The binder covered a surface of a DinB-like domain-containing protein from Flavobacterium sp. LC2016-01 formed mainly by a helix near the C-terminus, the strands preceding it and neighbouring loops. It was a minibinder of 68 residues, with two helices and a C-terminal loop facing the target. All structures and binding outcomes described here were computed, and none was measured.

Target sequence: MHQIIQLTFSYLNKPLMNQYLEKLQQSRDALHEMTDGLSVEQYNYIPEGYQNNIIWNMGHIITVSERILSKNSDFIAPVHNFDTELFGKNKKPEKPLSREDIDLVRNALLQTVSAFQESKGIEESKTMEISAGNQKITVGVLQFVLFHENVHYKTIEKMLQLVKMNK

Starting binder sequence: SADLEGMTDDERDMYRIAMYFAAMDAYVYVAKLKASGDPEAQKLGEELEKALDALEDELLDAIDNRPF

Co-folded model of the target and the binder:
Amino acid sequence: MHQIIQLTFSYLNKPLMNQYLEKLQQSRDALHEMTDGLSVEQYNYIPEGYQNNIIWNMGHIITVSERILSKNSDFIAPVHNFDTELFGKNKKPEKPLSREDIDLVRNALLQTVSAFQESKGIEESKTMEISAGNQKITVGVLQFVLFHENVHYKTIEKMLQLVKMNK
Amino acid sequence: SADLEGMTDDERDMYRIAMYFAAMDAYVYVAKLKASGDPEAQKLGEELEKALDALEDELLDAIDNRPF
Repeated sequence: MHQIIQLTFSYLNKPLMNQYLEKLQQSRDALHEMTDGLSVEQYNYIPEGYQNNIIWNMGHIITVSERILSKNSDFIAPVHNFDTELFGKNKKPEKPLSREDIDLVRNALLQTVSAFQESKGIEESKTMEISAGNQKITVGVLQFVLFHENVHYKTIEKMLQLVKMNK
Repeated sequence: SADLEGMTDDERDMYRIAMYFAAMDAYVYVAKLKASGDPEAQKLGEELEKALDALEDELLDAIDNRPF
């Protein structure tokens, strides 16, 4: 009984960090694929009811995830050659991104996980604090990165439907 | 009930985020149930997964227009 319980926890917990990274890479690959072939206009279009666009959300995903990983590990973010200040939490598009800038962002989507795998990684128990108003919660660092990814992935999916309908 | 009356949009989003992470913990259990080799546990894991997928979708929809 006791020995079986220990093996079960060790075995079942062993791949957990890899599961997060696999899901993160799958999201980045899917975002890259489903946005392939969009025009510069479609990447830059701000749908009704939104304050940003597809390319902003892609850049925001990269910028926030890499900032969090750098704060919580020895991760060194790749040099992407675009201005990450364009994609900050309280920023919105002020002018259209060029095809060249769009291509830099699209390539950077694919680099976060492999660059992070060159680091020592993050303990699954490592946490960060998130705040809204006077409320605070403590969450796992990797769980938050994946949560943030899923929020913006869903936003991009909705925007894709709108731009393909020419709305 | 009085606590709910004072809730801001940011506080409401924080509770949704907390609920999302609680639900994500349950996905670890889904994986264990589906891998158990017991048909009844596998069936329970599939049912739990469907419920969690629906909850996740609702929570992400509720916060998708609020970039972080």

Each variant was made from, and compared with, the parent sequence, meaning the best design up to that point. Changes are always in the binder.

The predicted binding outcome for valine in place of Tyr29, with the parent sequence as the point of comparison, was a wash. Neither side chain made steady contact with the target from this position in the first helix, which probably explains why the ring could be spared. Tyr29 was retained.

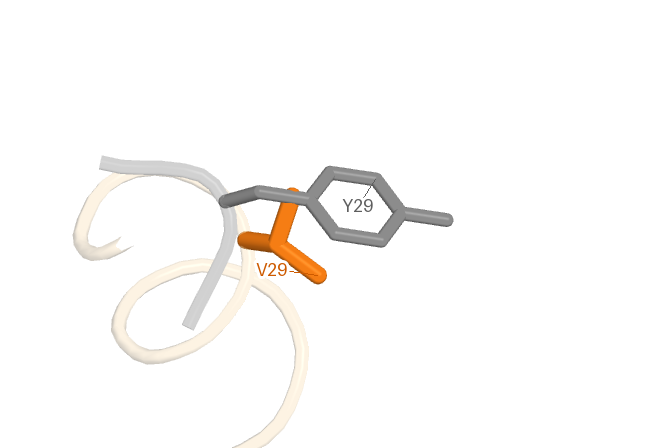
Valine in place of Tyr29, with no target residue close enough to draw; in the close-ups, old side chains are gray, new ones orange and target residues blue. In every panel, a dashed line is a polar contact in that particular model; the discussion ignores those that don't recur across predictions.

Our model estimated that valine in place of Tyr20 diminished binding. This first-helix tyrosine had rested against target Phe147 and hydrogen-bonded to target Asn150, whereas the variant could not be placed reliably on the target. Valine is short and has no hydroxyl group, so it probably could fill neither role.

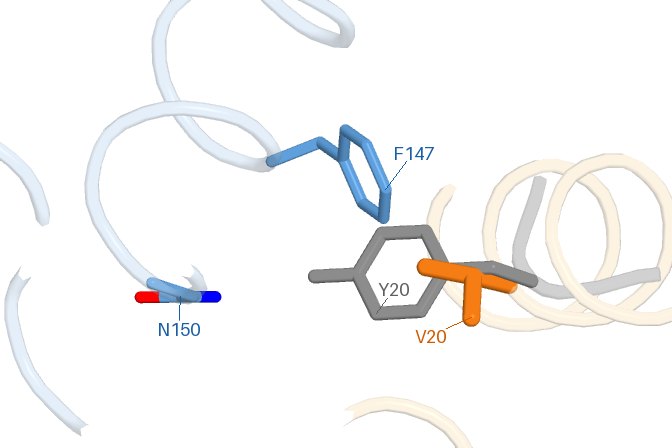
Valine in place of binder Tyr20, near target Phe147 and Asn150.

For binding to the target, phenylalanine in place of Leu60 was predicted to be detrimental. From the second helix, the leucine had nestled among target Phe147, Asn150 and Val151. No dependable binding arrangement emerged with phenylalanine, suggesting that a nonpolar side chain was insufficient unless its shape also fitted.

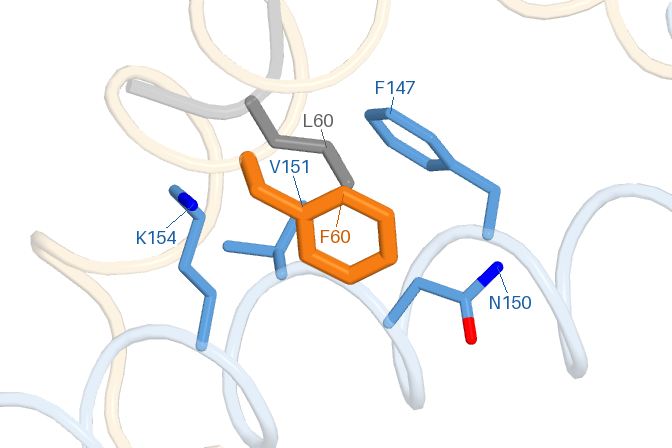
Phenylalanine in place of Leu60, near target Phe147, Asn150, Val151 and Lys154.

With aspartate in place of Leu60, interaction with the target was expected to be disfavoured. The position of the binder again became uncertain. Although target Lys154 lay nearby, a short, charged side chain was probably a poor partner for the Phe147 and Val151 surface that leucine had covered.

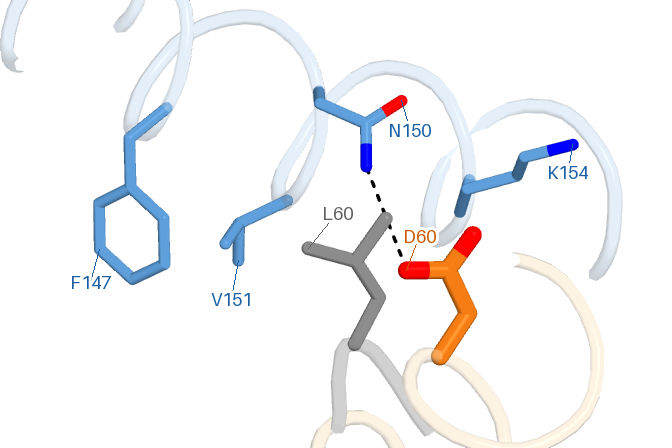
Aspartate in place of Leu60, near target Phe147, Asn150, Val151 and Lys154.

The computed outcome for phenylalanine in place of both Glu11 and Lys32 was a loss of binding. In the first helix, Glu11 had leaned on target Gln135, while Lys32 had no lasting partner. The variant yielded no trustworthy complex, and the contacts did not reveal which new ring was responsible.

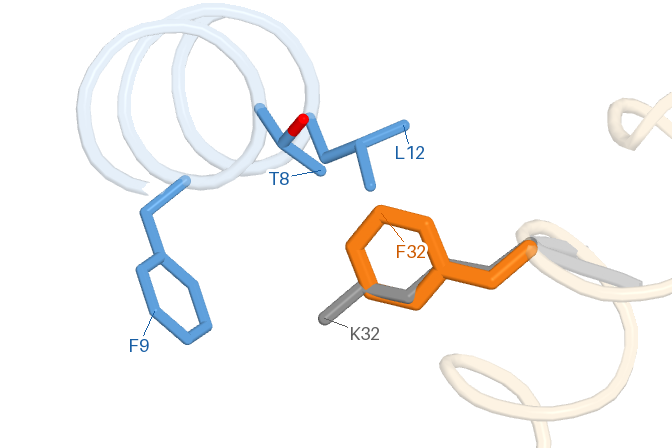
Phenylalanine in place of Lys32, near target Thr8, Phe9 and Leu12.

Aspartate in place of Glu11, together with threonine in place of Phe68, was estimated to weaken binding. The terminal phenylalanine had lain against target Phe147, His148 and Val151, with its backbone hydrogen-bonded to target His60 and His148. The variant's placement was unresolved. Removing the ring was a plausible cause, although shortening the side chain beside target Gln135 may have contributed.

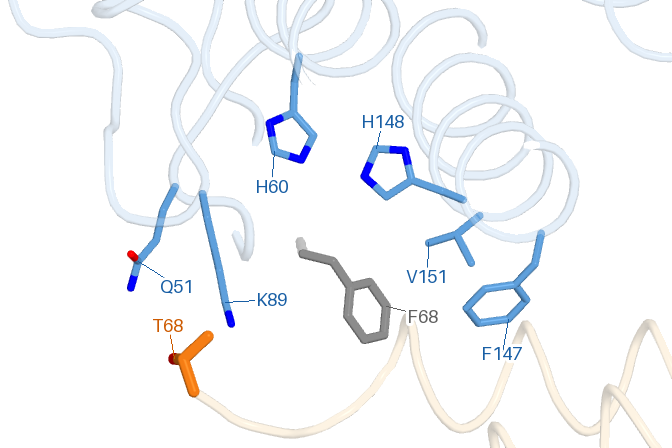
Threonine in place of Phe68, near target His60, Phe147, His148 and Val151.

Combining tryptophan in place of Met14 with glycine in place of Leu60 was predicted to be detrimental. Met14, in the first helix, had fitted against target Ala132, Gln135 and Ile137, and no convincing complex was obtained after the changes. A rigid indole may have crowded that site, while glycine removed the side chain beside target Val151 and tends to loosen helices. The effects could not be separated.

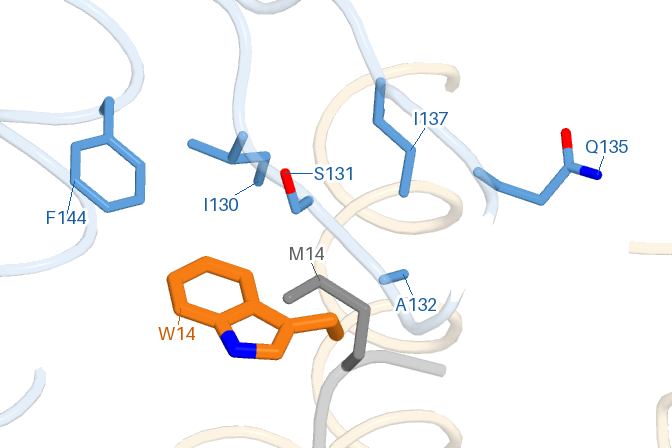
Tryptophan in place of Met14, near target Ile130, Ala132, Gln135 and Ile137.

In the variant with threonine in place of Phe21, binding was modelled as less favourable. The first-helix ring had spanned target Val139, Gln143 and Phe147, and the variant had no well-defined position. Threonine was probably too small and polar to cover this largely hydrophobic patch.

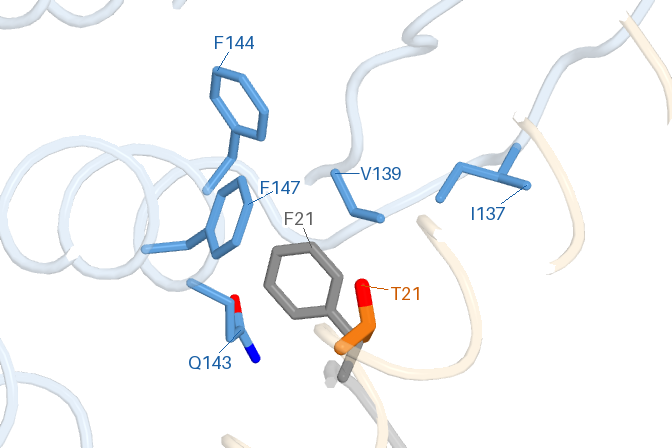
Threonine in place of Phe21, near target Val139, Gln143, Phe144 and Phe147.

Relative to the parent sequence, serine in place of Asp10 with asparagine in place of Glu11 gave a predicted loss. These acidic residues had touched target Ala132 and Gln135, respectively, without forming salt bridges. Such modest contacts did not readily explain why the variant could no longer be positioned with confidence.

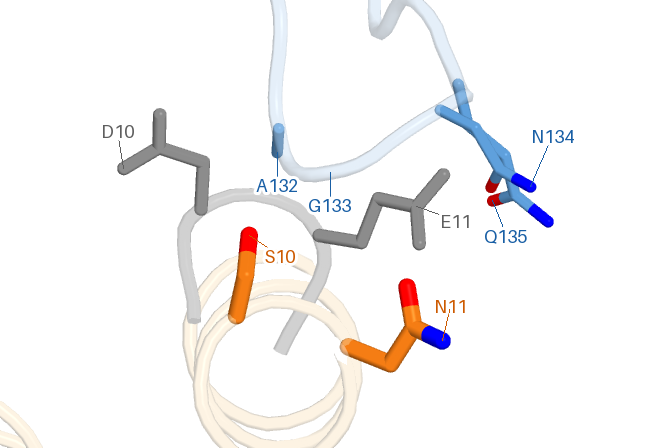
Serine in place of Asp10 and asparagine in place of Glu11, near target Ala132 and Gln135.

Our model estimated that arginine in place of Ile17 reduced binding. From the first helix, isoleucine had bridged target Ile137 and Phe147, where strand meets helix. Arginine left the complex poorly determined, probably because it brought a long, charged group between nonpolar side chains.

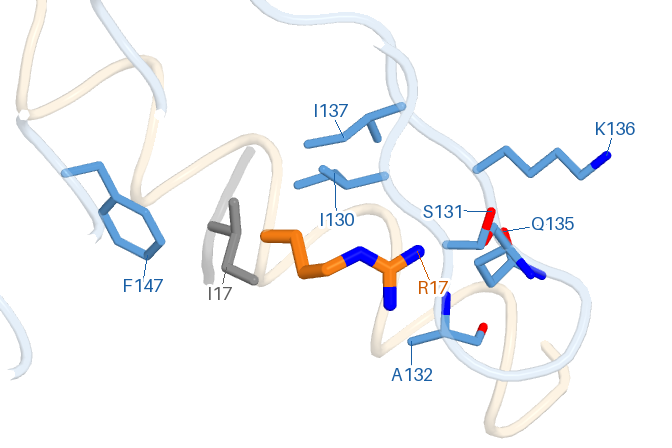
Arginine in place of Ile17, near target Ile130, Ile137 and Phe147.

For binding, glutamate in place of Tyr20 was computed to be detrimental, and no reliable arrangement was found. Glutamate can accept a hydrogen bond from an asparagine such as target Asn150, but offers no ring to target Phe147. Together with the valine result, this suggested that neither polarity nor a small hydrophobic group could stand in for tyrosine.

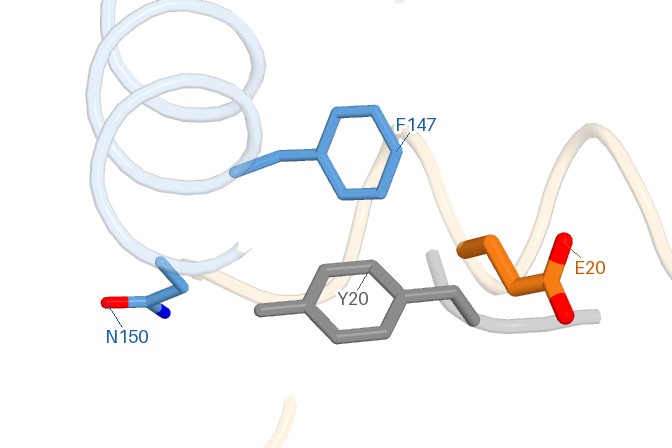
Glutamate in place of binder Tyr20, near target Phe147 and Asn150.

With asparagine in place of Phe68, interaction was expected to be disfavoured, and the binding geometry was uncertain. Asparagine has the backbone groups that had bonded to target His60 and His148, so the loss pointed to the side chain. The ring's fit against target Phe147 and Val151 may have held the terminus in position for those bonds.

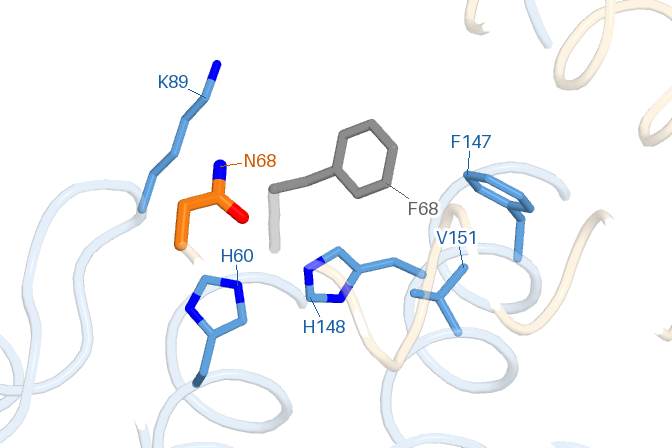
Asparagine in place of Phe68, near target His60, Phe147, His148 and Val151.

The modelled outcome for proline in place of Ile17 was a loss against the parent sequence. No credible complex was produced. Like arginine, proline probably failed to reproduce the snug fit against target Ile137 and Phe147, and its lack of a backbone NH may also have distorted the first helix.

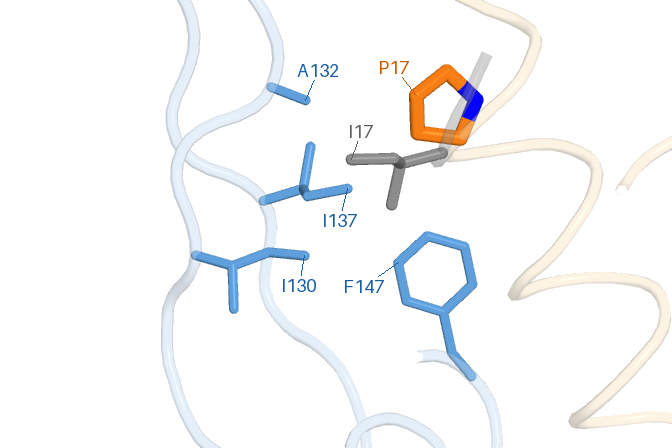
Proline in place of Ile17, near target Ile130, Ile137 and Phe147.

Tyrosine in place of Ile63, paired with tryptophan in place of Asp64, was estimated to diminish binding. In the C-terminal loop, Ile63 had contacted target Phe147 and Val151, and Asp64 had formed a salt bridge with target Lys158. The variant could not be located reliably on this surface. Added bulk, lost charge or both may have been responsible, and the parent sequence remained the starting design.

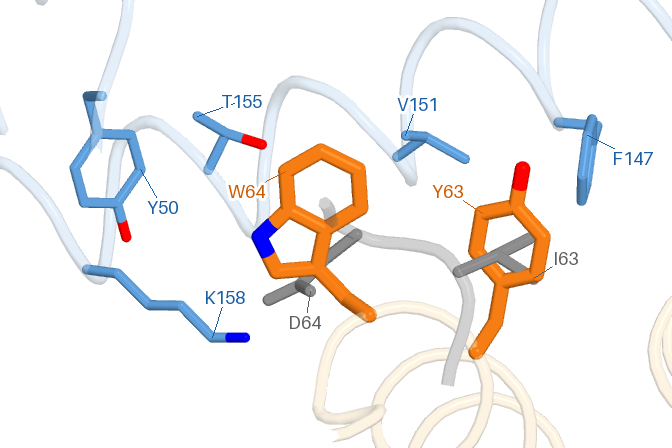
Tyrosine in place of Ile63 and tryptophan in place of Asp64, near target Phe147, Val151 and Lys158.

For binding to the target, arginine in place of Pro67 was predicted to be strongly beneficial. Proline had only grazed target Lys89, whereas arginine hydrogen-bonded to it through the binder backbone. The binder also shifted, bringing its Met24 against target Tyr20, Gln143 and Leu146. This came at the expense of the Asp64 salt bridge with target Lys158 and a hydrogen bond from Asn65 to the backbone of target Gly49. Replacing the rigid proline may have let the loop settle differently, with benefits elsewhere in the interface. This variant became the parent sequence.

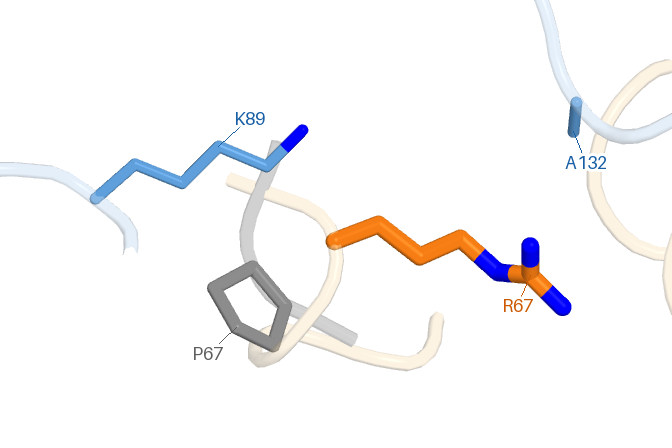
Arginine in place of Pro67, near target Lys89 and Ala132.

With valine in place of Ala22 and tryptophan in place of Arg67, interaction was expected to be strongly disfavoured. Position 22, in the first helix, had no steady target contact before or after. Tryptophan lay against target Ala132 and lacked the bond to target Lys89. Binder Asp10 lost its contact with Ala132, and Phe68 exchanged its backbone bond to target His148 for packing against it. The indole may have displaced the loop, although valine could also have disturbed the helix. Arg67 and Ala22 were kept.

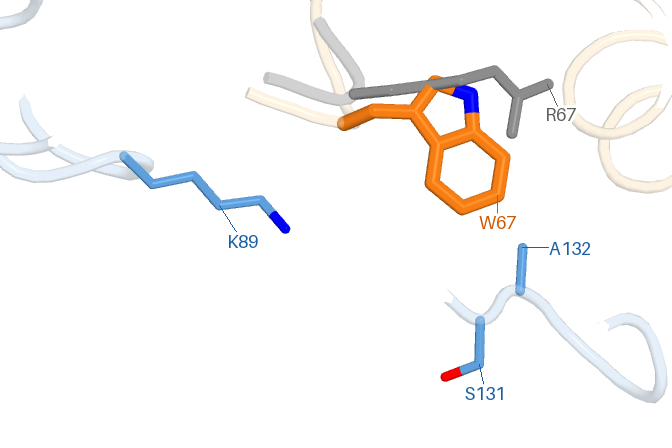
Tryptophan in place of Arg67, near target Lys89, Ser131 and Ala132.

The predicted binding outcome for lysine in place of both Met24 and Arg67 was a loss. Lys67 preserved the backbone bond to target Lys89, but Lys24 touched target Tyr11 instead of the Tyr20, Gln143 and Leu146 patch. Binder Phe21 also lost contact with target Phe144, Asp25 its hydrogen bond to target Gln143, and Asp61 its salt bridge with target Lys154. The pattern suggested that a charge suited the methionine's site poorly, though neither change was tested alone. Both were dropped.

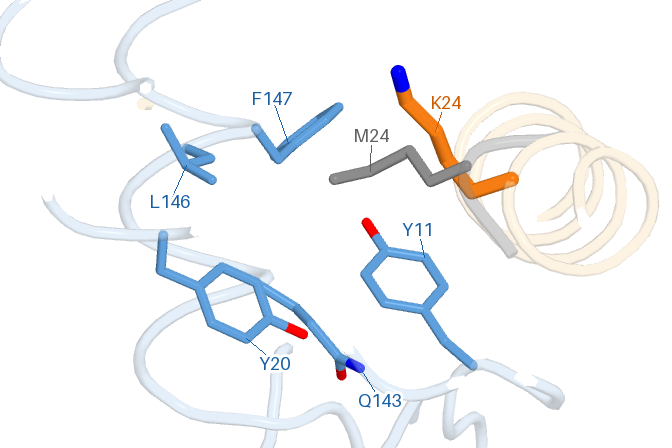
Lysine in place of Met24, near target Tyr11, Tyr20, Gln143 and Leu146.

Our model estimated that proline in place of Asn65 boosted binding. In the parent sequence, this loop asparagine had hydrogen-bonded to target Thr155, while proline merely brushed target Val151, His152 and Thr155. Elsewhere, binder Ala18 and Phe21 reached target Phe9, and Asp10 met target Gly133. Glu11 parted from target Gln135, and Met14 from target Ile130 and Lys136. The local contacts did not explain the gain, but proline may have stiffened the loop in a useful shape. Pro65 was carried forward.

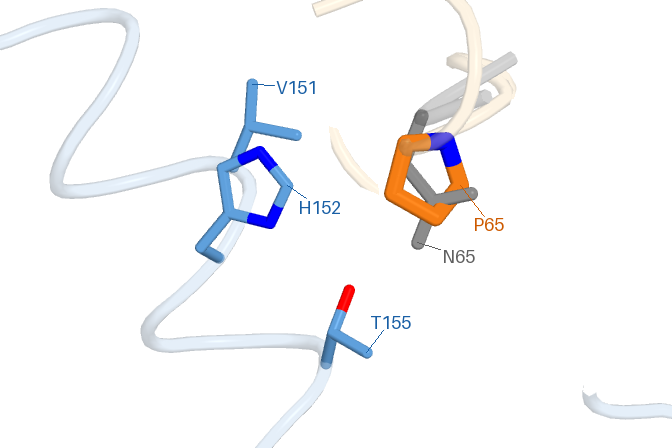
Proline in place of Asn65, near target Val151, His152 and Thr155.

Leucine in place of Phe21, together with glutamate in place of Lys32, was predicted to be beneficial for binding. Phe21 had by then contacted target Phe9, Ile130, Val139, Gln143, Phe144 and Phe147, of which leucine kept only Val139 and Gln143. However, binder Ile17 gained target Ile130 and Phe144, and Met14 regained Ile130, while Ala18 and Ala22 left target Phe9 and Asp10 left target Gly133. Unlike threonine, leucine may have preserved enough nonpolar bulk while making room for its neighbours. Position 32 still had no steady target contact, but its charge reversal could have contributed. Both changes were adopted.

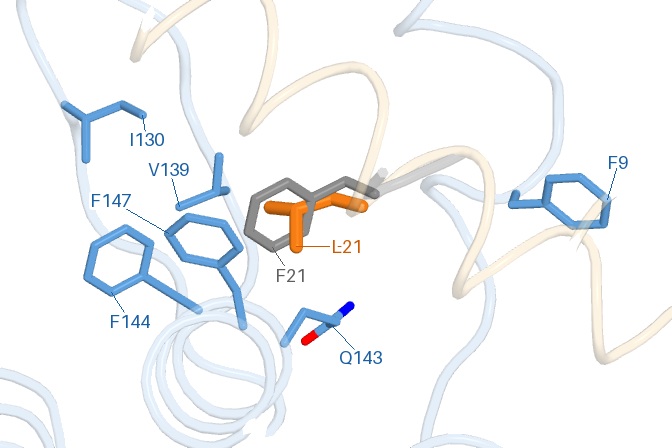
Leucine in place of Phe21, near target Val139, Gln143, Phe144 and Phe147.

This variant was the best design overall, carrying Leu21, Glu32, Pro65 and Arg67. It was predicted to bind far better than the starting design, and its interface was modelled with confidence.

Final binder sequence: SADLEGMTDDERDMYRIAMYLAAMDAYVYVAELKASGDPEAQKLGEELEKALDALEDELLDAIDPRRF

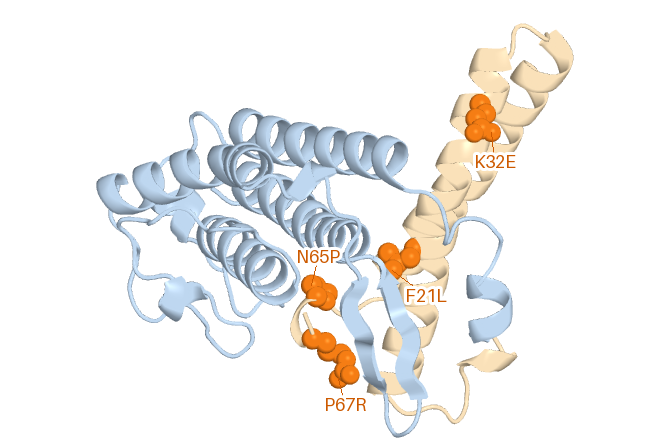
The final complex, with the target in pale blue, the binder in pale orange and side chains that differ from the start as orange spheres.

The predictions favoured a well-fitted hydrophobic face around target Phe147, with isoleucine at binder position 17, leucine at 60, phenylalanine at 68 and a tyrosine at 20 that also hydrogen-bonded to target Asn150. Position 21 suited a sizeable nonpolar residue against target Val139 and Gln143. Met14 on the target strands, Met24 beside target Leu146 and Ile63 beside target Val151 extended this face, although each was changed only alongside another residue.

Around that face, the preferred design paired Asp61 with target Lys154 and used the loop backbone to bond to target Lys89, His60 and His148. Arginine at 67 and proline at 65 each improved predicted binding, while the salt bridge to target Lys158 could be given up and position 29 tolerated valine. The predictions argued against charged or small polar residues in the hydrophobic face, proline at 17 and phenylalanine at 60, and less conclusively against tryptophan at 67.